Client: The target is a nicotinamide-nucleotide amidohydrolase family protein: MAGGSAGNRRADSTAGGEQPHRVHGADDAGQDAGRLARRTGGKTVDVQQVAEILLERDQRVSVAEACTNGLLGYTLGTIPGASRFFPGGVIAYTGGLKESILSVPDELYETAGSVSREMAIAMARGALELTGTDYALSTTGVTGPAAGRSGLPIGTFWIGLAVKGGEDVAIEIRVGGDRDATKHGAVQAAIDLLGNHLTA

The starting binder is this nanobody: EVQLVESGGGLVQAGGSLRLSCVASGIISERLYSAWYRQPPGNERDWVATIGYGLIFYADSVKGRFTVSRDNAKNTLYLQMNSLEPEDTATYYCWDKRRKIWGQGTLVTVSS

The predicted pose of the binder on its target:
Amino acid sequence: MAGGSAGNRRADSTAGGEQPHRVHGADDAGQDAGRLARRTGGKTVDVQQVAEILLERDQRVSVAEACTNGLLGYTLGTIPGASRFFPGGVIAYTGGLKESILSVPDELYETAGSVSREMAIAMARGALELTGTDYALSTTGVTGPAAGRSGLPIGTFWIGLAVKGGEDVAIEIRVGGDRDATKHGAVQAAIDLLGNHLTA
Amino acid sequence: EVQLVESGGGLVQAGGSLRLSCVASGIISERLYSAWYRQPPGNERDWVATIGYGLIFYADSVKGRFTVSRDNAKNTLYLQMNSLEPEDTATYYCWDKRRKIWGQGTLVTVSS
Repeated sequence: MAGGSAGNRRADSTAGGEQPHRVHGADDAGQDAGRLARRTGGKTVDVQQVAEILLERDQRVSVAEACTNGLLGYTLGTIPGASRFFPGGVIAYTGGLKESILSVPDELYETAGSVSREMAIAMARGALELTGTDYALSTTGVTGPAAGRSGLPIGTFWIGLAVKGGEDVAIEIRVGGDRDATKHGAVQAAIDLLGNHLTA
Repeated sequence: EVQLVESGGGLVQAGGSLRLSCVASGIISERLYSAWYRQPPGNERDWVATIGYGLIFYADSVKGRFTVSRDNAKNTLYLQMNSLEPEDTATYYCWDKRRKIWGQGTLVTVSS
């Protein structure tokens, strides 16, 4: 993604390698943001590629964010013409907003907790149902500097993907670095999850 | 307008089983989550089980004995209750999260 986005390739890392594409995802060579060395999942995908696929298919994605605080939505919104594929989303930082706005099950916060597979799925599904989109992504996790009440390590995230008419999924990732780096890593993991779903 | 109607309650001896049904009547769009609650005589309504979108989870007091399921084609929510105990005696209600509506309840009495 040199030209249009060029500059310095995003992001992170100084590295010379960790992955894009088809792209040159982390699997590919770039390791921008290195971080992306996550986990399972699949290839690192450029947000521009996700946008192009959604536009071509006349499909839309929404978001539900907790501690990424709007960064996922910002990232999708940087694409010119984003309103055609990204109508918006919700920042549901508190459990109450997850229940009242995203319709997360009343008992989920007290049973599985806010950083869990179940919460990521419920948040993504809530956003999809609220906005009427074909897909929805969610992020929930621990960004630091304190580990918070969950007891989970800083950088632990669950990323959800809800699919209209399909099966919802979530993945767990661990992102290193400071608070800002963990948010960016979580955002890239969400973009990858959708991109890998779209190209599968 | 959607209304929920529970059925299947009755008198059963301890150790027995019952299957409750909750049928949604009227025009219904896709549900978000459905749940069972129960209200023991003289007590508050307690959560029992929730199902929707690949998530299924239960209150600790019923895990392993109760199973919730949903047949979307029939707009019906089920609760299979096995190994019933006298403390399971309650009026059982279904709840639809999307519409925020309750059914009228069906009484389950478990005799010792």

How does it sit?

Consultant: Every structure and binding outcome here is computed, not measured. Numbering runs sequentially along each chain, without an antibody scheme.

The nanobody lies across a mostly helical patch. In its CDR1, L32 touches target E129, E30 sits near that like charge, and Y33 rests on target loop residue P105. In CDR2, T50 and F57 also meet P105, while L55 and Y53 lie along the target helix running through E118 to E129. Framework W47 joins T50 in hydrogen bonding to target E107, and K97 in CDR3 forms a salt bridge with target D106. This design is our reference until a variant beats it.

Client: Binder Y33 rests on target P105. Is the Y33R variant a poorer binder than the reference?

Consultant: Yes, it is predicted to be much poorer, with no reliable binding position. A flexible, charged arginine probably replaces a flat ring poorly against proline.

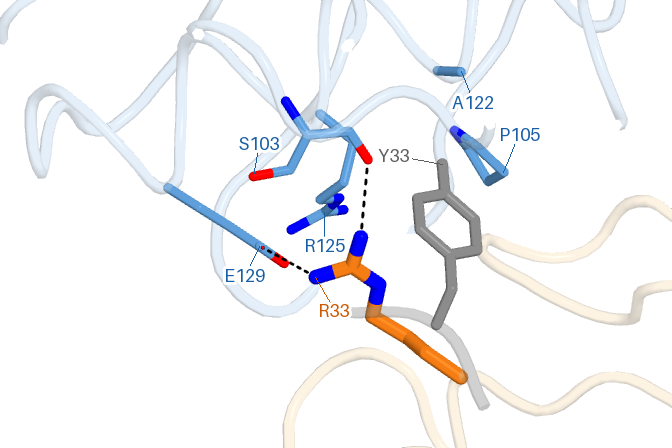
Y33R beside target P105, A122 and R125, with the old side chain gray, the new one orange and target residues blue. Here and below, any dashes link polar atoms that lie close in one sampled model; the discussion ignores those that don't recur across predictions.

Client: Binder L32 touches target E129, L55 touches E118 and I121, and F57 covers P105, E107 and L108. Say whether L32Y, L55F and F57Y together raise binding.

Consultant: They don't; they lower predicted binding sharply, and the model cannot place the nanobody with confidence. All three add bulk, so crowding is plausible, but no single mutation can be blamed.

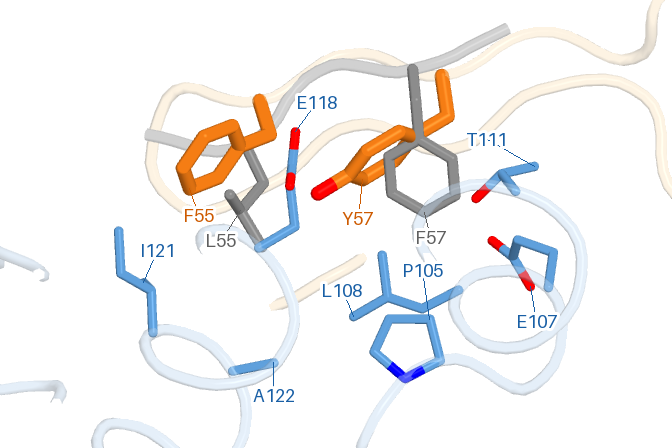
F57Y and L55F with target P105, E107, L108, E118 and I121.

Client: Binder W95, in CDR3, only grazes target D106. Is W95Y an upgrade?

Consultant: No, a large predicted downgrade, with no dependable pose. So faint a contact doesn't explain that; the tryptophan may support the nanobody's own loops.

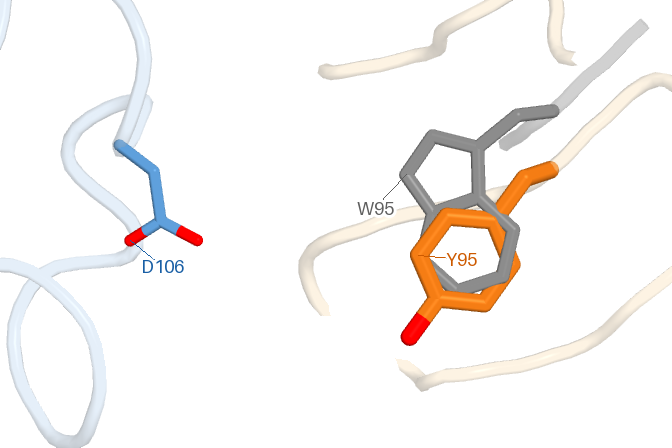
W95Y beside target D106.

Client: Would F57H, replacing the binder's ring over target P105, E107 and L108, damage the interface?

Consultant: Yes, predicted binding suffers badly, and the docking becomes uncertain. Histidine is probably too polar for the greasy proline and leucine there.

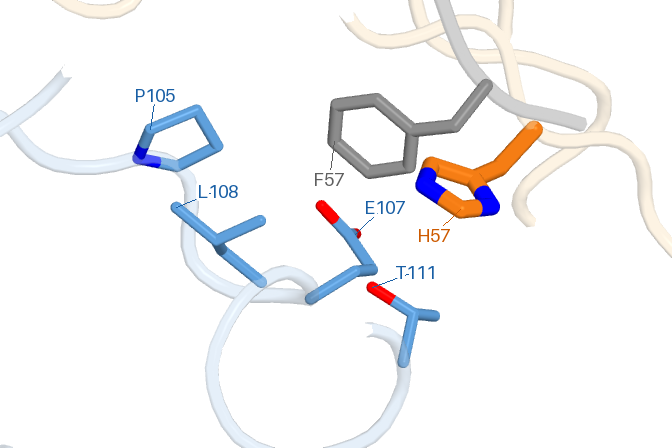
F57H with target P105, E107, L108 and T111.

Client: Take L32E, Y33K and L55I, at the binder's contacts with target E129, P105 and the E118/I121 pair, respectively. Are they likely to be harmful?

Consultant: Yes, very harmful by prediction, leaving no trustworthy pose. Glutamate could repel E129, lysine removes the ring from P105, and isoleucine changes the shape against the helix, but their effects cannot be separated.

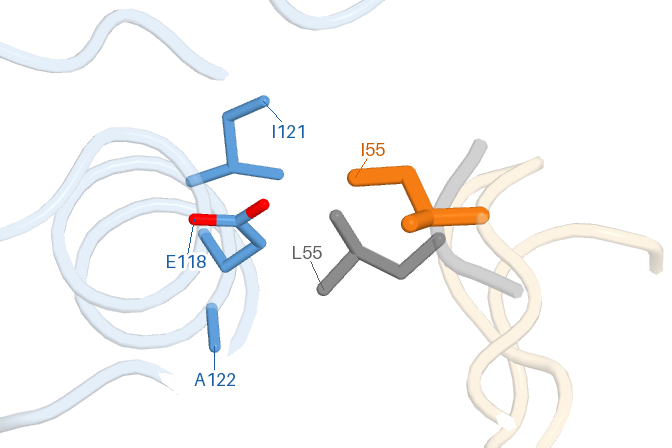
L55I laid onto the reference pose, with target E118, I121 and A122.

Client: Binder Y53 touches target R125 and hydrogen bonds to E129, L55 meets E118 and I121, and K97 touches S103 and pairs with D106. What is your verdict on Y53F, L55D and K97I: help, hindrance or neither?

Consultant: A major hindrance in the prediction, with no clear binding position. The variant removes two polar bonding groups and puts an acid near E118, any of which might contribute.

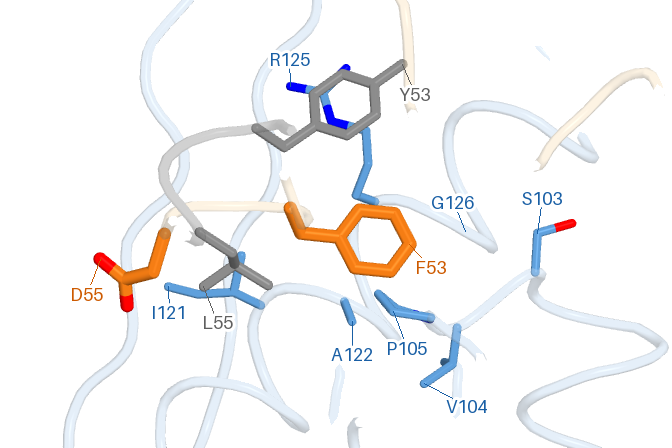
Y53F and L55D laid onto the reference pose, with target I121, A122 and R125.

Client: With only L55K, at the binder's contact with target E118 and I121, is the variant a poorer binder?

Consultant: Yes, far poorer as modelled, and its placement is unresolved. Lysine could in principle pair with E118, but leucine's compact, nonpolar fit against I121 seems to matter more.

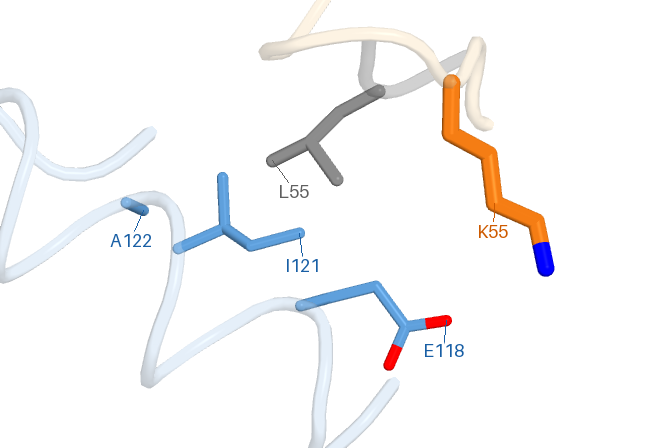
L55K laid onto the reference pose, with target E118, I121 and A122.

Client: Binder L32 lies against target E129. Say whether L32I raises binding.

Consultant: It doesn't; predicted binding is about flat, so the reference stays. I32 has no consistent target contact. Binder Y53 now leans on E129, while F57 trades P105 and E107 for E118. The gains may offset the losses.

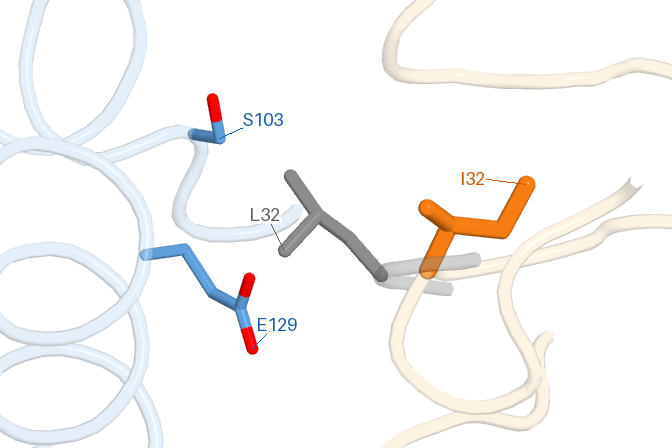
L32I with target S103 and E129.

Client: Is Y33F, on the binder's ring against target P105, an upgrade?

Consultant: No, a predicted downgrade, without a secure pose. Only the hydroxyl is lost, and the known contact doesn't explain its value; extra reach or a polar tip may help.

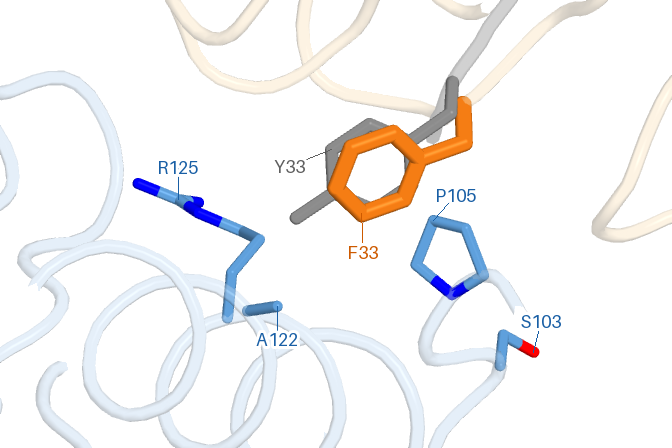
Y33F with target S103, P105, A122 and R125.

Client: Would Y33L, at that same P105 contact, damage the interface?

Consultant: Yes, modelled binding suffers heavily, and no convincing complex emerges. Being nonpolar appears insufficient here; a broad ring probably covers the proline better.

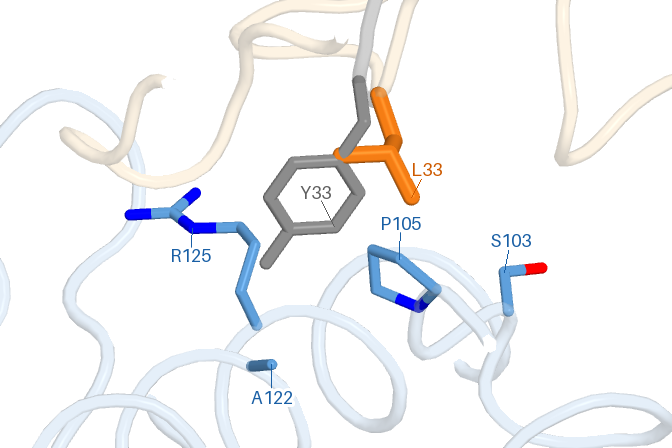
Y33L with target S103, P105, A122 and R125.

Client: Binder E30 sits near target E129, Y53 contacts R125 and E129, and R98 just brushes E129. Are E30D, Y53L and R98V together likely to be harmful?

Consultant: Yes, the predicted loss is large and the pose undetermined. Two possible partners for E129 disappear while an acid remains nearby, though the cause isn't isolated.

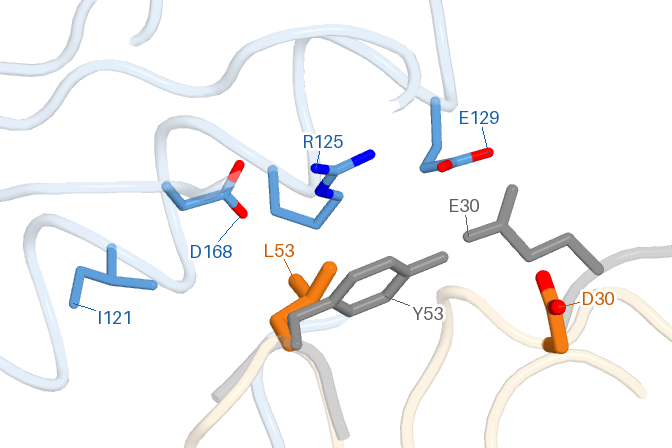
Y53L and E30D laid onto the reference pose, with target R125, E129 and D168.

Client: Binder R31 has no lasting target contact, Y33 rests on P105, and F57 covers P105, E107 and L108. Your verdict on R31T, Y33W and F57I?

Consultant: A help, by prediction, and this variant becomes the reference. T31 still makes no regular contact, W33 spans target P105 and A122, and I57 keeps only L108. The larger ring may bridge loop and helix while isoleucine preserves a nonpolar contact, but the credit belongs to the set.

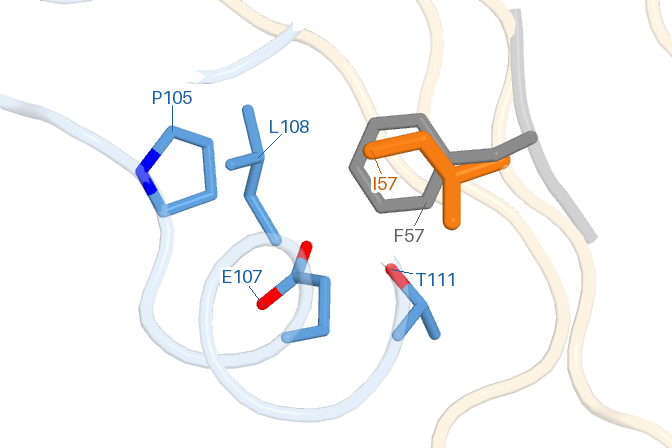
F57I with target P105, E107, L108 and T111.

Client: Binder W33 now spans target P105 and A122. Is the W33F variant a poorer binder?

Consultant: Yes, it is predicted to be poorer, so tryptophan stays. F33 touches both residues too, suggesting that the extent of coverage matters, or perhaps tryptophan's polar ring nitrogen.

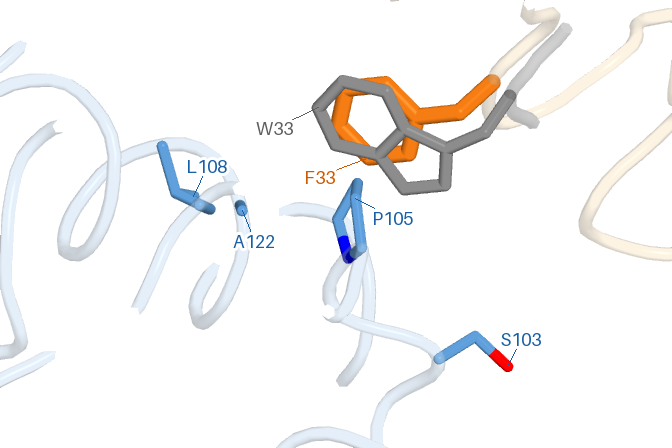
W33F with target S103, P105, L108 and A122.

Client: In this reference, binder Y53 lies against target R125. Say whether Y53V raises binding.

Consultant: It does in the prediction, giving a new reference. V53 keeps the R125 contact and the pose shifts: binder L32 also reaches R125, while R98 loses a salt bridge with target E129. A smaller side chain may let the nanobody settle better against the helix.

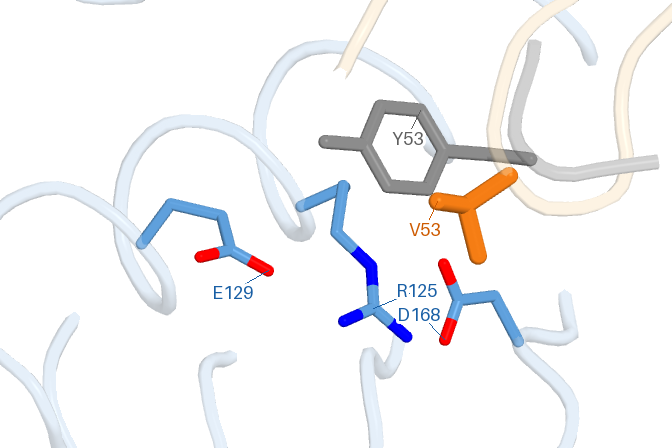
Y53V with target R125, E129 and D168.

Client: Binder L55 still touches target E118 and I121. Is L55F an upgrade?

Consultant: No, a steep predicted downgrade, with no credible pose, so leucine stays. Since lysine also fares badly, this spot seems to need leucine's size and shape as well as its nonpolar character.

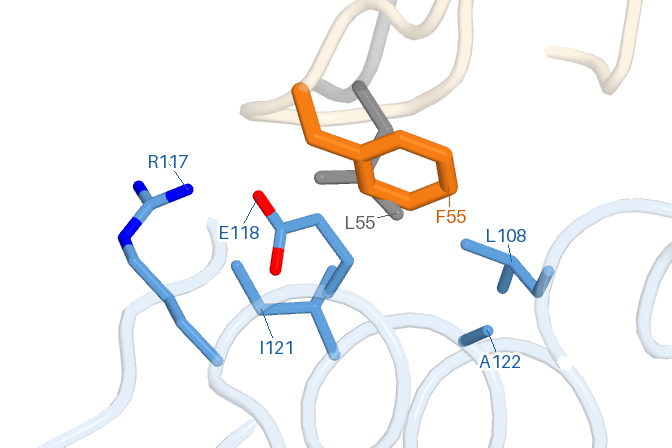
L55F with target L108, E118, I121 and A122.

Client: Binder K97 now forms a salt bridge with target E99 and touches S103. Would K97Y damage the interface?

Consultant: No, it is expected to benefit binding, and it is carried forward. Y97 lies against target P105 and E107 and hydrogen bonds to E107. The pose shifts: binder W33 gains L108, Y37 hydrogen bonds to E107 as T50 lets go of it, and K100 takes over the E99 salt bridge. Tyrosine probably suits this spot by offering the proline a ring and the acid a hydroxyl.

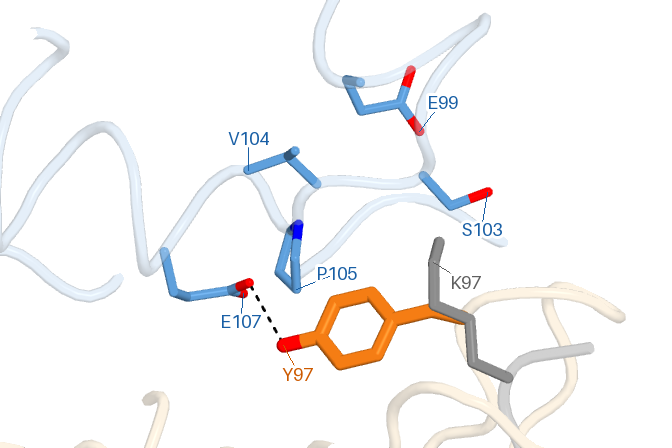
K97Y with target E99, S103, P105 and E107.

Client: Which design is best overall?

Consultant: The one carrying R31T, Y33W, Y53V, F57I and K97Y. It is predicted to bind far better than the start, though its modelled interface is only moderately certain.

Its sequence is: EVQLVESGGGLVQAGGSLRLSCVASGIISETLWSAWYRQPPGNERDWVATIGVGLIIYADSVKGRFTVSRDNAKNTLYLQMNSLEPEDTATYYCWDYRRKIWGQGTLVTVSS

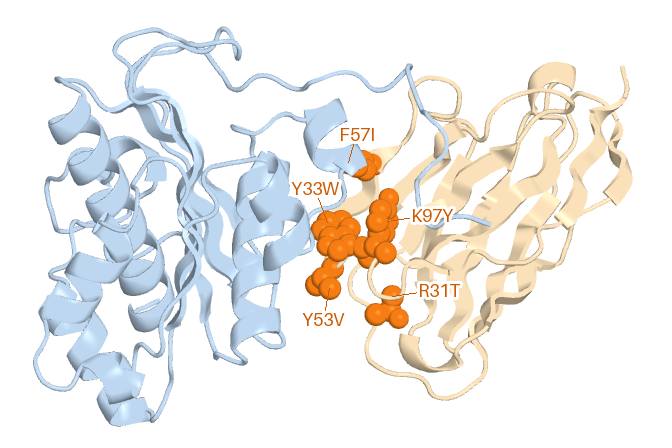
The final complex, with the target pale blue, the binder pale orange and side chains that differ from the start as orange spheres.

Client: What does this target want from a binder?

Consultant: The predictions favor broad rings around target P105: tryptophan at binder 33, which also reaches L108, A122 and the S103 backbone, and tyrosine at 97. They favor aliphatic side chains along the helices, with leucine at 55 against I121, valine at 53 against R125, and isoleucine at 57 against L108, though that last choice is never tested alone. The target's acids find partners in the final model: binder Y37 and Y97 hydrogen bond to E107, W47 lies against it, and K100 pairs with E99.

The predictions argue against arginine or smaller side chains at binder 33, lysine or phenylalanine at 55, histidine at 57, and tyrosine in place of W95, however slight its contact looks.